The target is ribonuclease VapC from Alphaproteobacteria.

Target sequence: MAGALLDTHALYWAVSGESRLSSQAVTVFGQSQTDGRLFISPISAWEMSLAAQKRVNALNFGNLSLEEWFSRARKQILFRPLPITQRIAIEAATVAKDTGHRDPADCYMIATARVRKIPVITRDAVILKIAASGYVSAIAC

Starting nanobody, numbered sequentially along its chain: QLQLVESGGGLVQAGGSMRLSCAASRNVEFLTTGWHRQAPGKQRELVAKIKHDKTDYADSVKGRFTISRDNTKNTVYLQMNSLKVEDTAVYYCAAYNIVTGETYWGQGTQVTVSS

This is the structural model for those sequences.
Amino acid sequence: MAGALLDTHALYWAVSGESRLSSQAVTVFGQSQTDGRLFISPISAWEMSLAAQKRVNALNFGNLSLEEWFSRARKQILFRPLPITQRIAIEAATVAKDTGHRDPADCYMIATARVRKIPVITRDAVILKIAASGYVSAIAC
Amino acid sequence: QLQLVESGGGLVQAGGSMRLSCAASRNVEFLTTGWHRQAPGKQRELVAKIKHDKTDYADSVKGRFTISRDNTKNTVYLQMNSLKVEDTAVYYCAAYNIVTGETYWGQGTQVTVSS
């Protein structure tokens, strides 16, 4: 496989080091990192920012700001952001129409993966169900 | 909890070779992993580390020791060649998470180099 896109939860688990990953995910992570083709979406920064604003069970960044968390995460995992282009934004609206799934973050993740022709690494049951039809490539982690 | 277990230590004659293994209980491909050693009465010192494909070595072991990692087995290796008596130490496997600030250590394995 030539690269992969981490969804927001997969990114968080990879950084924390506490995730037990499937053997398929471990293989894809290793190869994608070696090739310089391990990617994230800016949507993950948006999702994590919203999660940090929650009054209950906010994500724990220790004493780090989210910006510092991402800076250290990039040094640890060597991922690259994929920008949200006009084409990806248009595709995200098409994803919502095609799948009936209206969550904007998931639509942008799926759209990014489709436009860039790479799998999404995810544990999200909805994304995995959409992938099972062949609409997007996904790797359960 | 990331757990690290070293193996492969023992007694070896000077000039000989030995390979240490460090088995990790979870994925380590995202971490900096490496080997430290502590001779009797001395401070623990870095021997070698590996992050992704980048390696770094203490000057005293450059050209003699090689660190490697098999991410599918969650295992870090230290190949030690041209061993000297001064390489005698307890060797510890370590992993570092620079985001959480956590360092994980193995229990150590004794390497004894006899003349």

All structures and binding outcomes described here were computed, not measured.

The first step changed the binder's E to M at position 29, in CDR1, and K to H at position 51, in CDR2. This variant was predicted to bind far more strongly than the starting design. E29 had only grazed target V26, F29 and Q33, whereas methionine settled against V26 and F29, plausibly because a nonpolar chain suited them better than a charged one. H51 kept the lysine's hydrogen bond to the target's K75 backbone and added one to the Q76 backbone. Neither substitution could be credited alone, and both were carried forward in the reference, the best design so far.

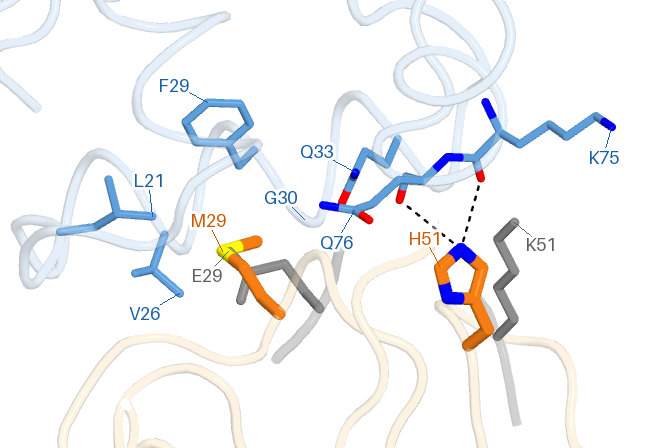
E to M at position 29 and K to H at position 51 near target V26, F29, K75 and Q76, with old side chains gray, new ones orange and target residues blue. Throughout, dashed lines are the polar contacts of just the one model drawn; some don't hold up in repeat predictions, and the text doesn't count them.

Consider R to S at position 26, in CDR1. Relative to the reference, predicted affinity was neither raised nor lowered. Arginine had rested against target E18, while serine hydrogen-bonded to the backbone of target G17. One contact may have offset the other, and R26 stayed.

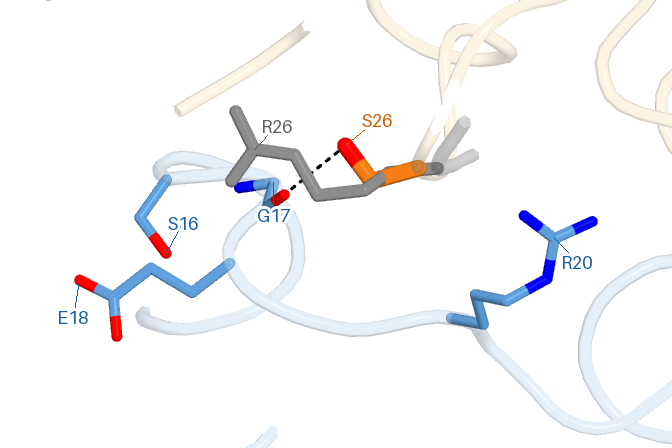
R to S at position 26, near target G17 and E18.

Relative to the reference, F to K at position 30 with H to R at position 51 made the nanobody a far poorer predicted binder. In CDR1, F30 had lain against a hydrophobic patch of target A14, L21, F29 and I77; lysine reached only F29 and I77. R51 lost the histidine's backbone hydrogen bonds and merely brushed target K75. Either a charge in a nonpolar patch or the missing bonds could have contributed.

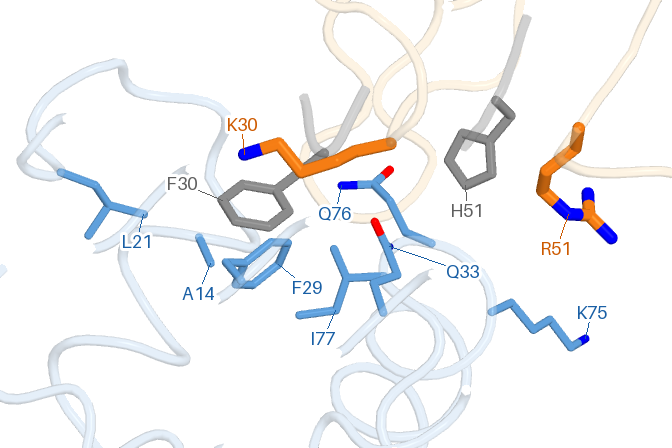
F to K at position 30 and H to R at position 51, near target A14, L21, F29, K75, Q76 and I77.

In the next prediction, F to M at position 30 appeared to compromise binding. Methionine kept contact with target A14, F29 and I77 but not L21. In CDR3, a backbone hydrogen bond from I98 to target R72 appeared, while one from V99 to target Q76 vanished. Being hydrophobic was apparently not enough at position 30, where shape probably mattered too.

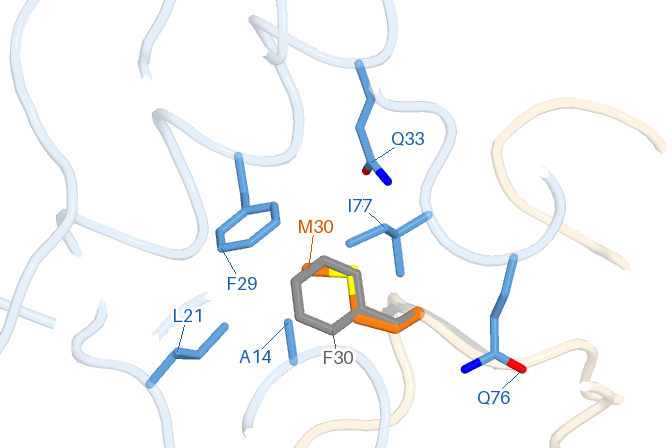
F to M at position 30, near target A14, L21, F29 and I77.

With the reference as the baseline, V to I at position 99, in CDR3, lowered predicted affinity. Valine had nestled among target V15, W69, R72, A73 and Q76. Isoleucine lost W69, and its backbone hydrogen bond moved from Q76 to R72. Although binder H52 gained a hydrogen bond to target Q33, the result suggested that the site around V99 had little room for an extra carbon.

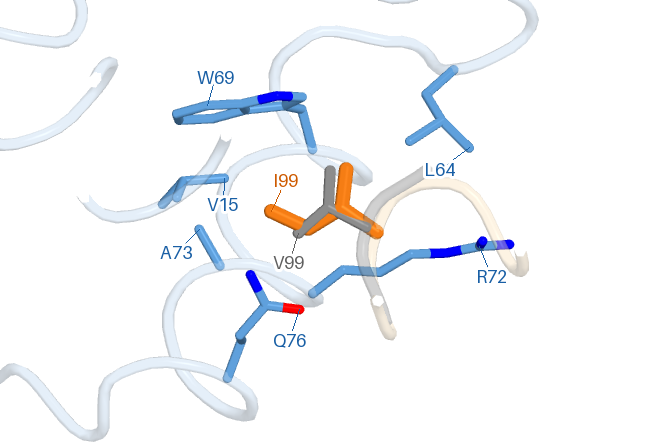
V to I at position 99, near target V15, W69, R72, A73 and Q76.

The computed verdict on M to F at position 29 with I to T at position 98 was reduced binding. The new ring still met target F29 but left V26 for G30 and Q33. T98 added a hydrogen bond to target Q76 while giving up the isoleucine's packing against K75 and Q76, and binder V99 lost its backbone bond to Q76. Lost packing at either site may have outweighed the new contacts.

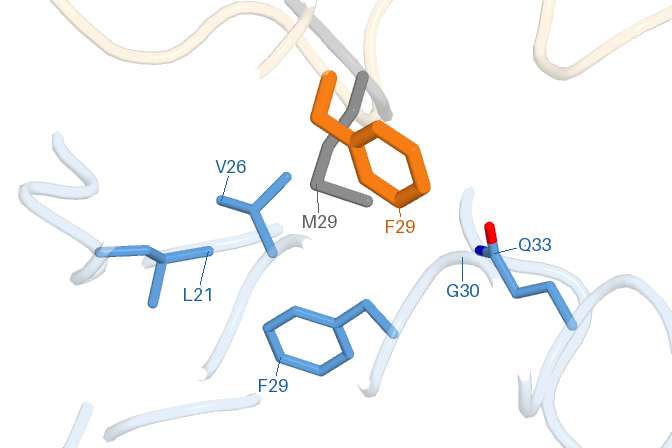
M to F at position 29, near target V26, F29, G30 and Q33.

The variant with I to Y at position 98 seemed, in the model, to bind about as strongly as the reference. Tyrosine kept the backbone hydrogen bond to target Q76, added one to R72, and leaned on R72 and K75 instead of K75 and Q76. The position could evidently hold a larger side chain, but with no clear gain, I98 was retained.

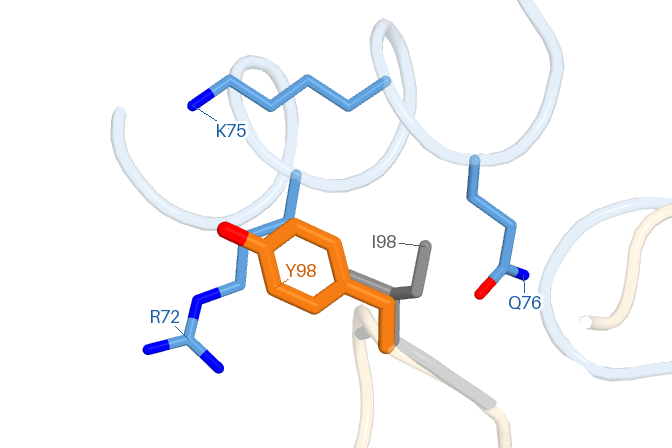
I to Y at position 98, near target R72, K75 and Q76.

Consider H to D at position 52 with K to D at position 54, both in CDR2. Relative to the reference, predicted affinity was lowered. D52 touched target Q33 and L78 as histidine had, and position 54 made no lasting contact in either form. Farther away, binder S25 lost a backbone hydrogen bond to target R20, while I98 gained one to target R72. The local contacts did not explain the decline, though the added negative charge may have mattered.

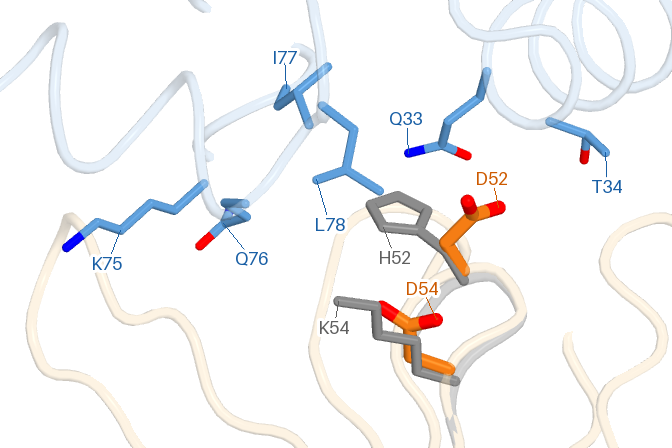
H to D at position 52 and K to D at position 54, shown with target Q33, T34 and L78.

Relative to the reference, D to L at position 53, in CDR2, made the nanobody a better predicted binder. Aspartate had made no stable contact, and leucine only skimmed target T34, so the benefit was probably indirect. Binder H52 gained a hydrogen bond to target Q33, and H51 gained packing against target L78 while losing its bond to the K75 backbone. Leucine may have helped seat the loop, and this design became the reference.

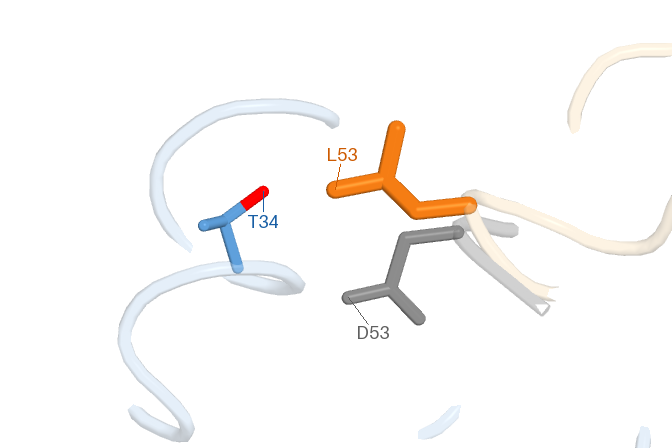
D to L at position 53, near target T34.

As modelled, R to V at position 26 with F to L at position 30 appeared to be neutral. Valine lay against target G17 and E18 but could not form the salt bridge that R26 made with E18 in the new reference. Leucine kept target A14 and F29, exchanged Q33 and I77 for L21, and made a backbone hydrogen bond to Q76. Binder N27 and H52 also gained hydrogen bonds, while V99 lost one. Gains and losses may have balanced, and the reference was kept.

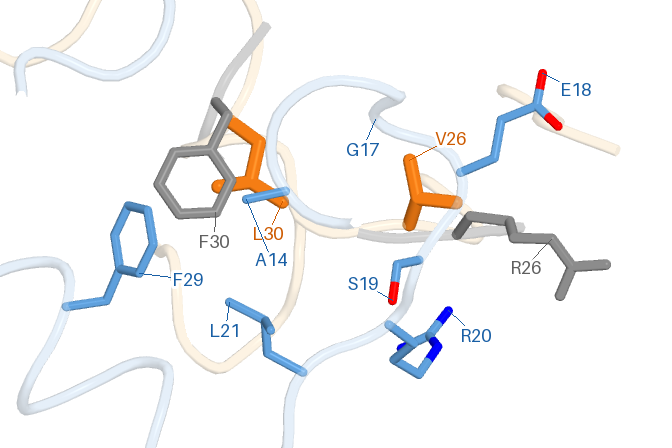
R to V at position 26 and F to L at position 30, near target A14, G17, E18, L21 and F29.

With the reference as the baseline, N to Q at position 27, in CDR1, together with H to F at position 52 lowered expected affinity. Glutamine touched target L21 just as asparagine had. F52 kept target Q33 and L78 and traded T34 for I77, but its ring could not supply the histidine's hydrogen bond to Q33. That loss was a plausible cause, although the step did not isolate it.

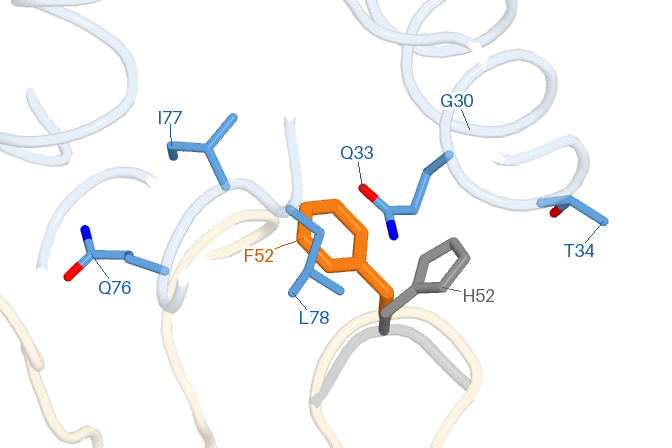
H to F at position 52, near target Q33, T34, I77 and L78.

The predicted verdict on R to K at position 26 was unchanged binding. Lysine preserved the positive charge but not the salt bridge, hardly reaching target G17 and E18, and binder H52 gained a hydrogen bond to the target's T34 backbone. Together with the serine and valine results, this suggested that the arginine's contact with E18 was dispensable. The reference stayed as it was.

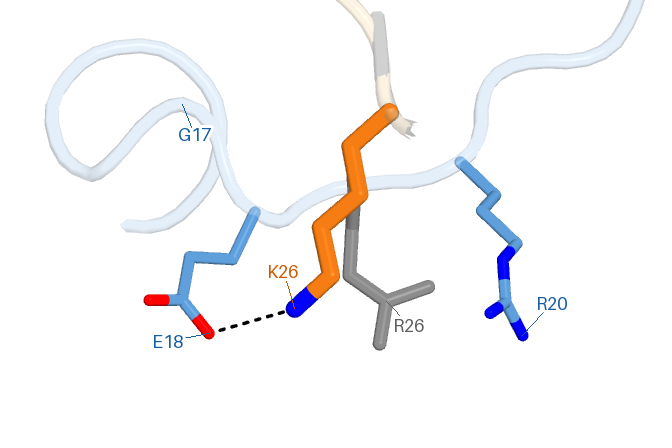
R to K at position 26, near target G17, E18 and R20.

The variant with H to K at position 51 and H to D at position 52 seemed, by prediction, to bind less strongly than the reference. K51 still hydrogen-bonded to the target's Q76 backbone, and D52 to target Q33. What disappeared was packing: both positions lost target L78, and position 52 no longer lay against Q33 and T34. The histidine rings therefore seemed to offer a close fit beyond their hydrogen bonds.

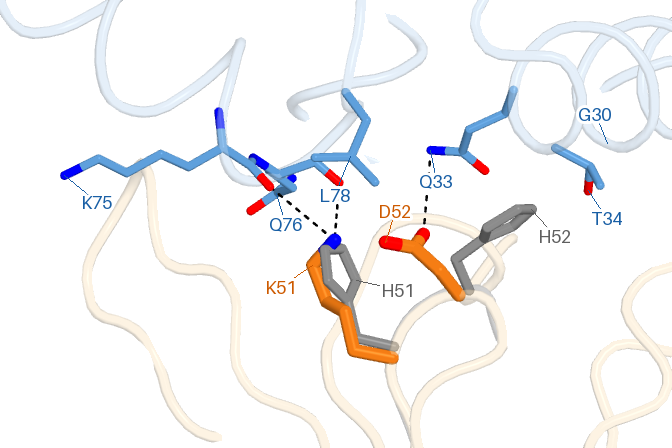
H to K at position 51 and H to D at position 52, near target Q33, T34, Q76 and L78.

According to the calculation, L to Q at position 53 appeared to compromise binding. Glutamine hydrogen-bonded to target T34, which leucine had only brushed, and binder H51 and H52 gained bonds to the target backbone at K75 and Q76, respectively. Yet H51 lost its packing against target L78, and H52 its packing against Q33. Extra hydrogen bonds apparently did not make up for a looser fit.

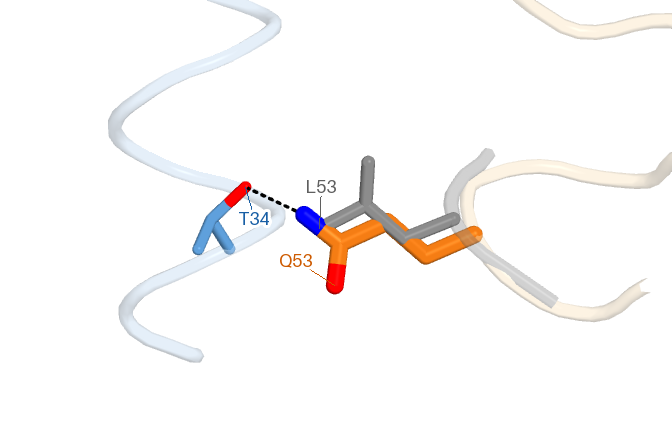
L to Q at position 53, near target T34.

Consider N to F at position 27 with F to Q at position 30. Relative to the reference, predicted affinity was greatly lowered. F27 extended beyond the asparagine's contact with target L21 to reach A14, V26 and F29. Q30 kept target A14 and I77 and hydrogen-bonded to the A14 backbone, but lost F29 and Q33. Binder H52 and V99 also lost their bonds to target Q33 and Q76. A ring nearby seemingly could not compensate for a polar residue at position 30, though F27 may itself have disturbed the fit.

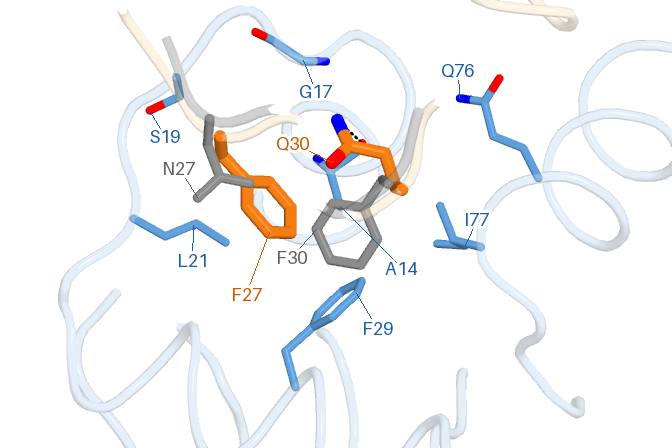
N to F at position 27 and F to Q at position 30, near target A14, L21, F29 and I77.

Relative to the reference, R to Y at position 26 with I to W at position 98 made the nanobody a far poorer predicted binder. Tyrosine lay against target E18 and S19 without the salt bridge, and tryptophan kept the backbone hydrogen bond to target Q76. In CDR2, both histidines gained bonds to the target backbone while H51 lost target L78, much as with glutamine at position 53. The bulky rings may have shifted the binder, but the contacts did not explain so large a drop.

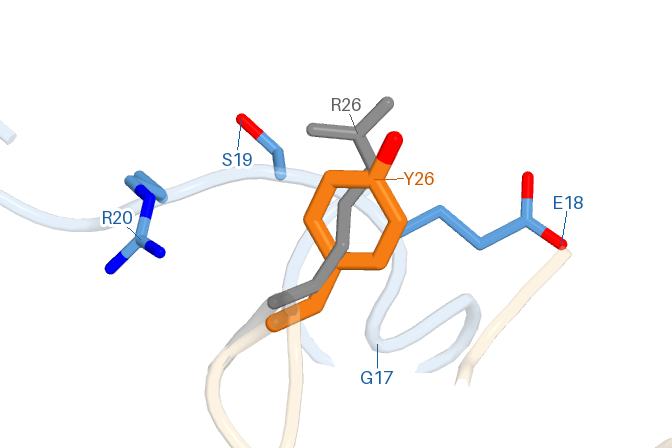
R to Y at position 26, near target E18 and S19.

With the reference as the baseline, H to R at position 51 with T to S at position 100, in CDR3, lowered computed affinity. Arginine again only grazed target K75, giving up the histidine's bond to the Q76 backbone and its packing against Q76 and L78. Binder H52 lost its bond to target Q33, although new backbone bonds formed elsewhere. Position 100 had no persistent contact before or after, which made R51 the likelier cause.

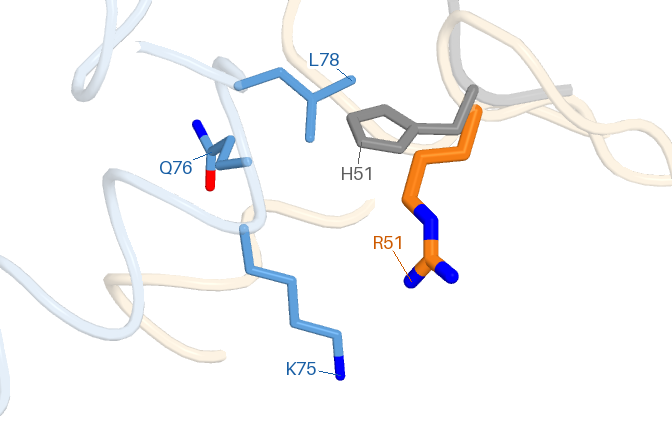
H to R at position 51, near target K75, Q76 and L78.

The best design overall carried E to M at position 29, K to H at position 51 and D to L at position 53. It was predicted to bind far better than the starting nanobody, with moderate confidence in the modelled interface.

Final sequence: QLQLVESGGGLVQAGGSMRLSCAASRNVMFLTTGWHRQAPGKQRELVAKIHHLKTDYADSVKGRFTISRDNTKNTVYLQMNSLKVEDTAVYYCAAYNIVTGETYWGQGTQVTVSS

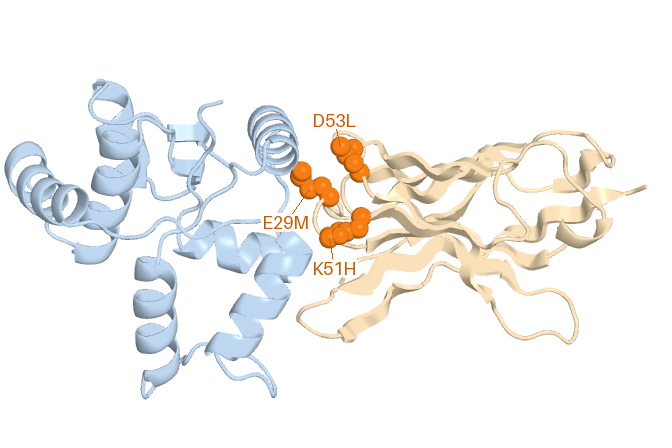
The whole final complex, with the target pale blue, the binder pale orange and the side chains that differ from the start as orange spheres.

Against this target, the predictions favored nonpolar side chains in CDR1: methionine at position 29 against target V26 and F29, and phenylalanine at position 30 against target A14, F29 and I77. Leucine at position 30 was tolerated in a paired substitution, whereas methionine fell short. In CDR2 they favored histidines at positions 51 and 52, which combined hydrogen bonds to target Q76 and Q33 with packing on L78, and leucine beside them at position 53. In CDR3 they preferred valine to isoleucine at position 99, next to target V15 and W69. Position 26 accepted several side chains, and position 98, which kept its backbone bond to target Q76, accepted tyrosine.

The predictions argued against polar or charged residues at position 30, arginine at position 51, aspartate or phenylalanine at position 52, and large rings at positions 26 and 98 together, although all of these were seen only in paired substitutions. More broadly, they favored preserving close packing over trading it for additional hydrogen bonds.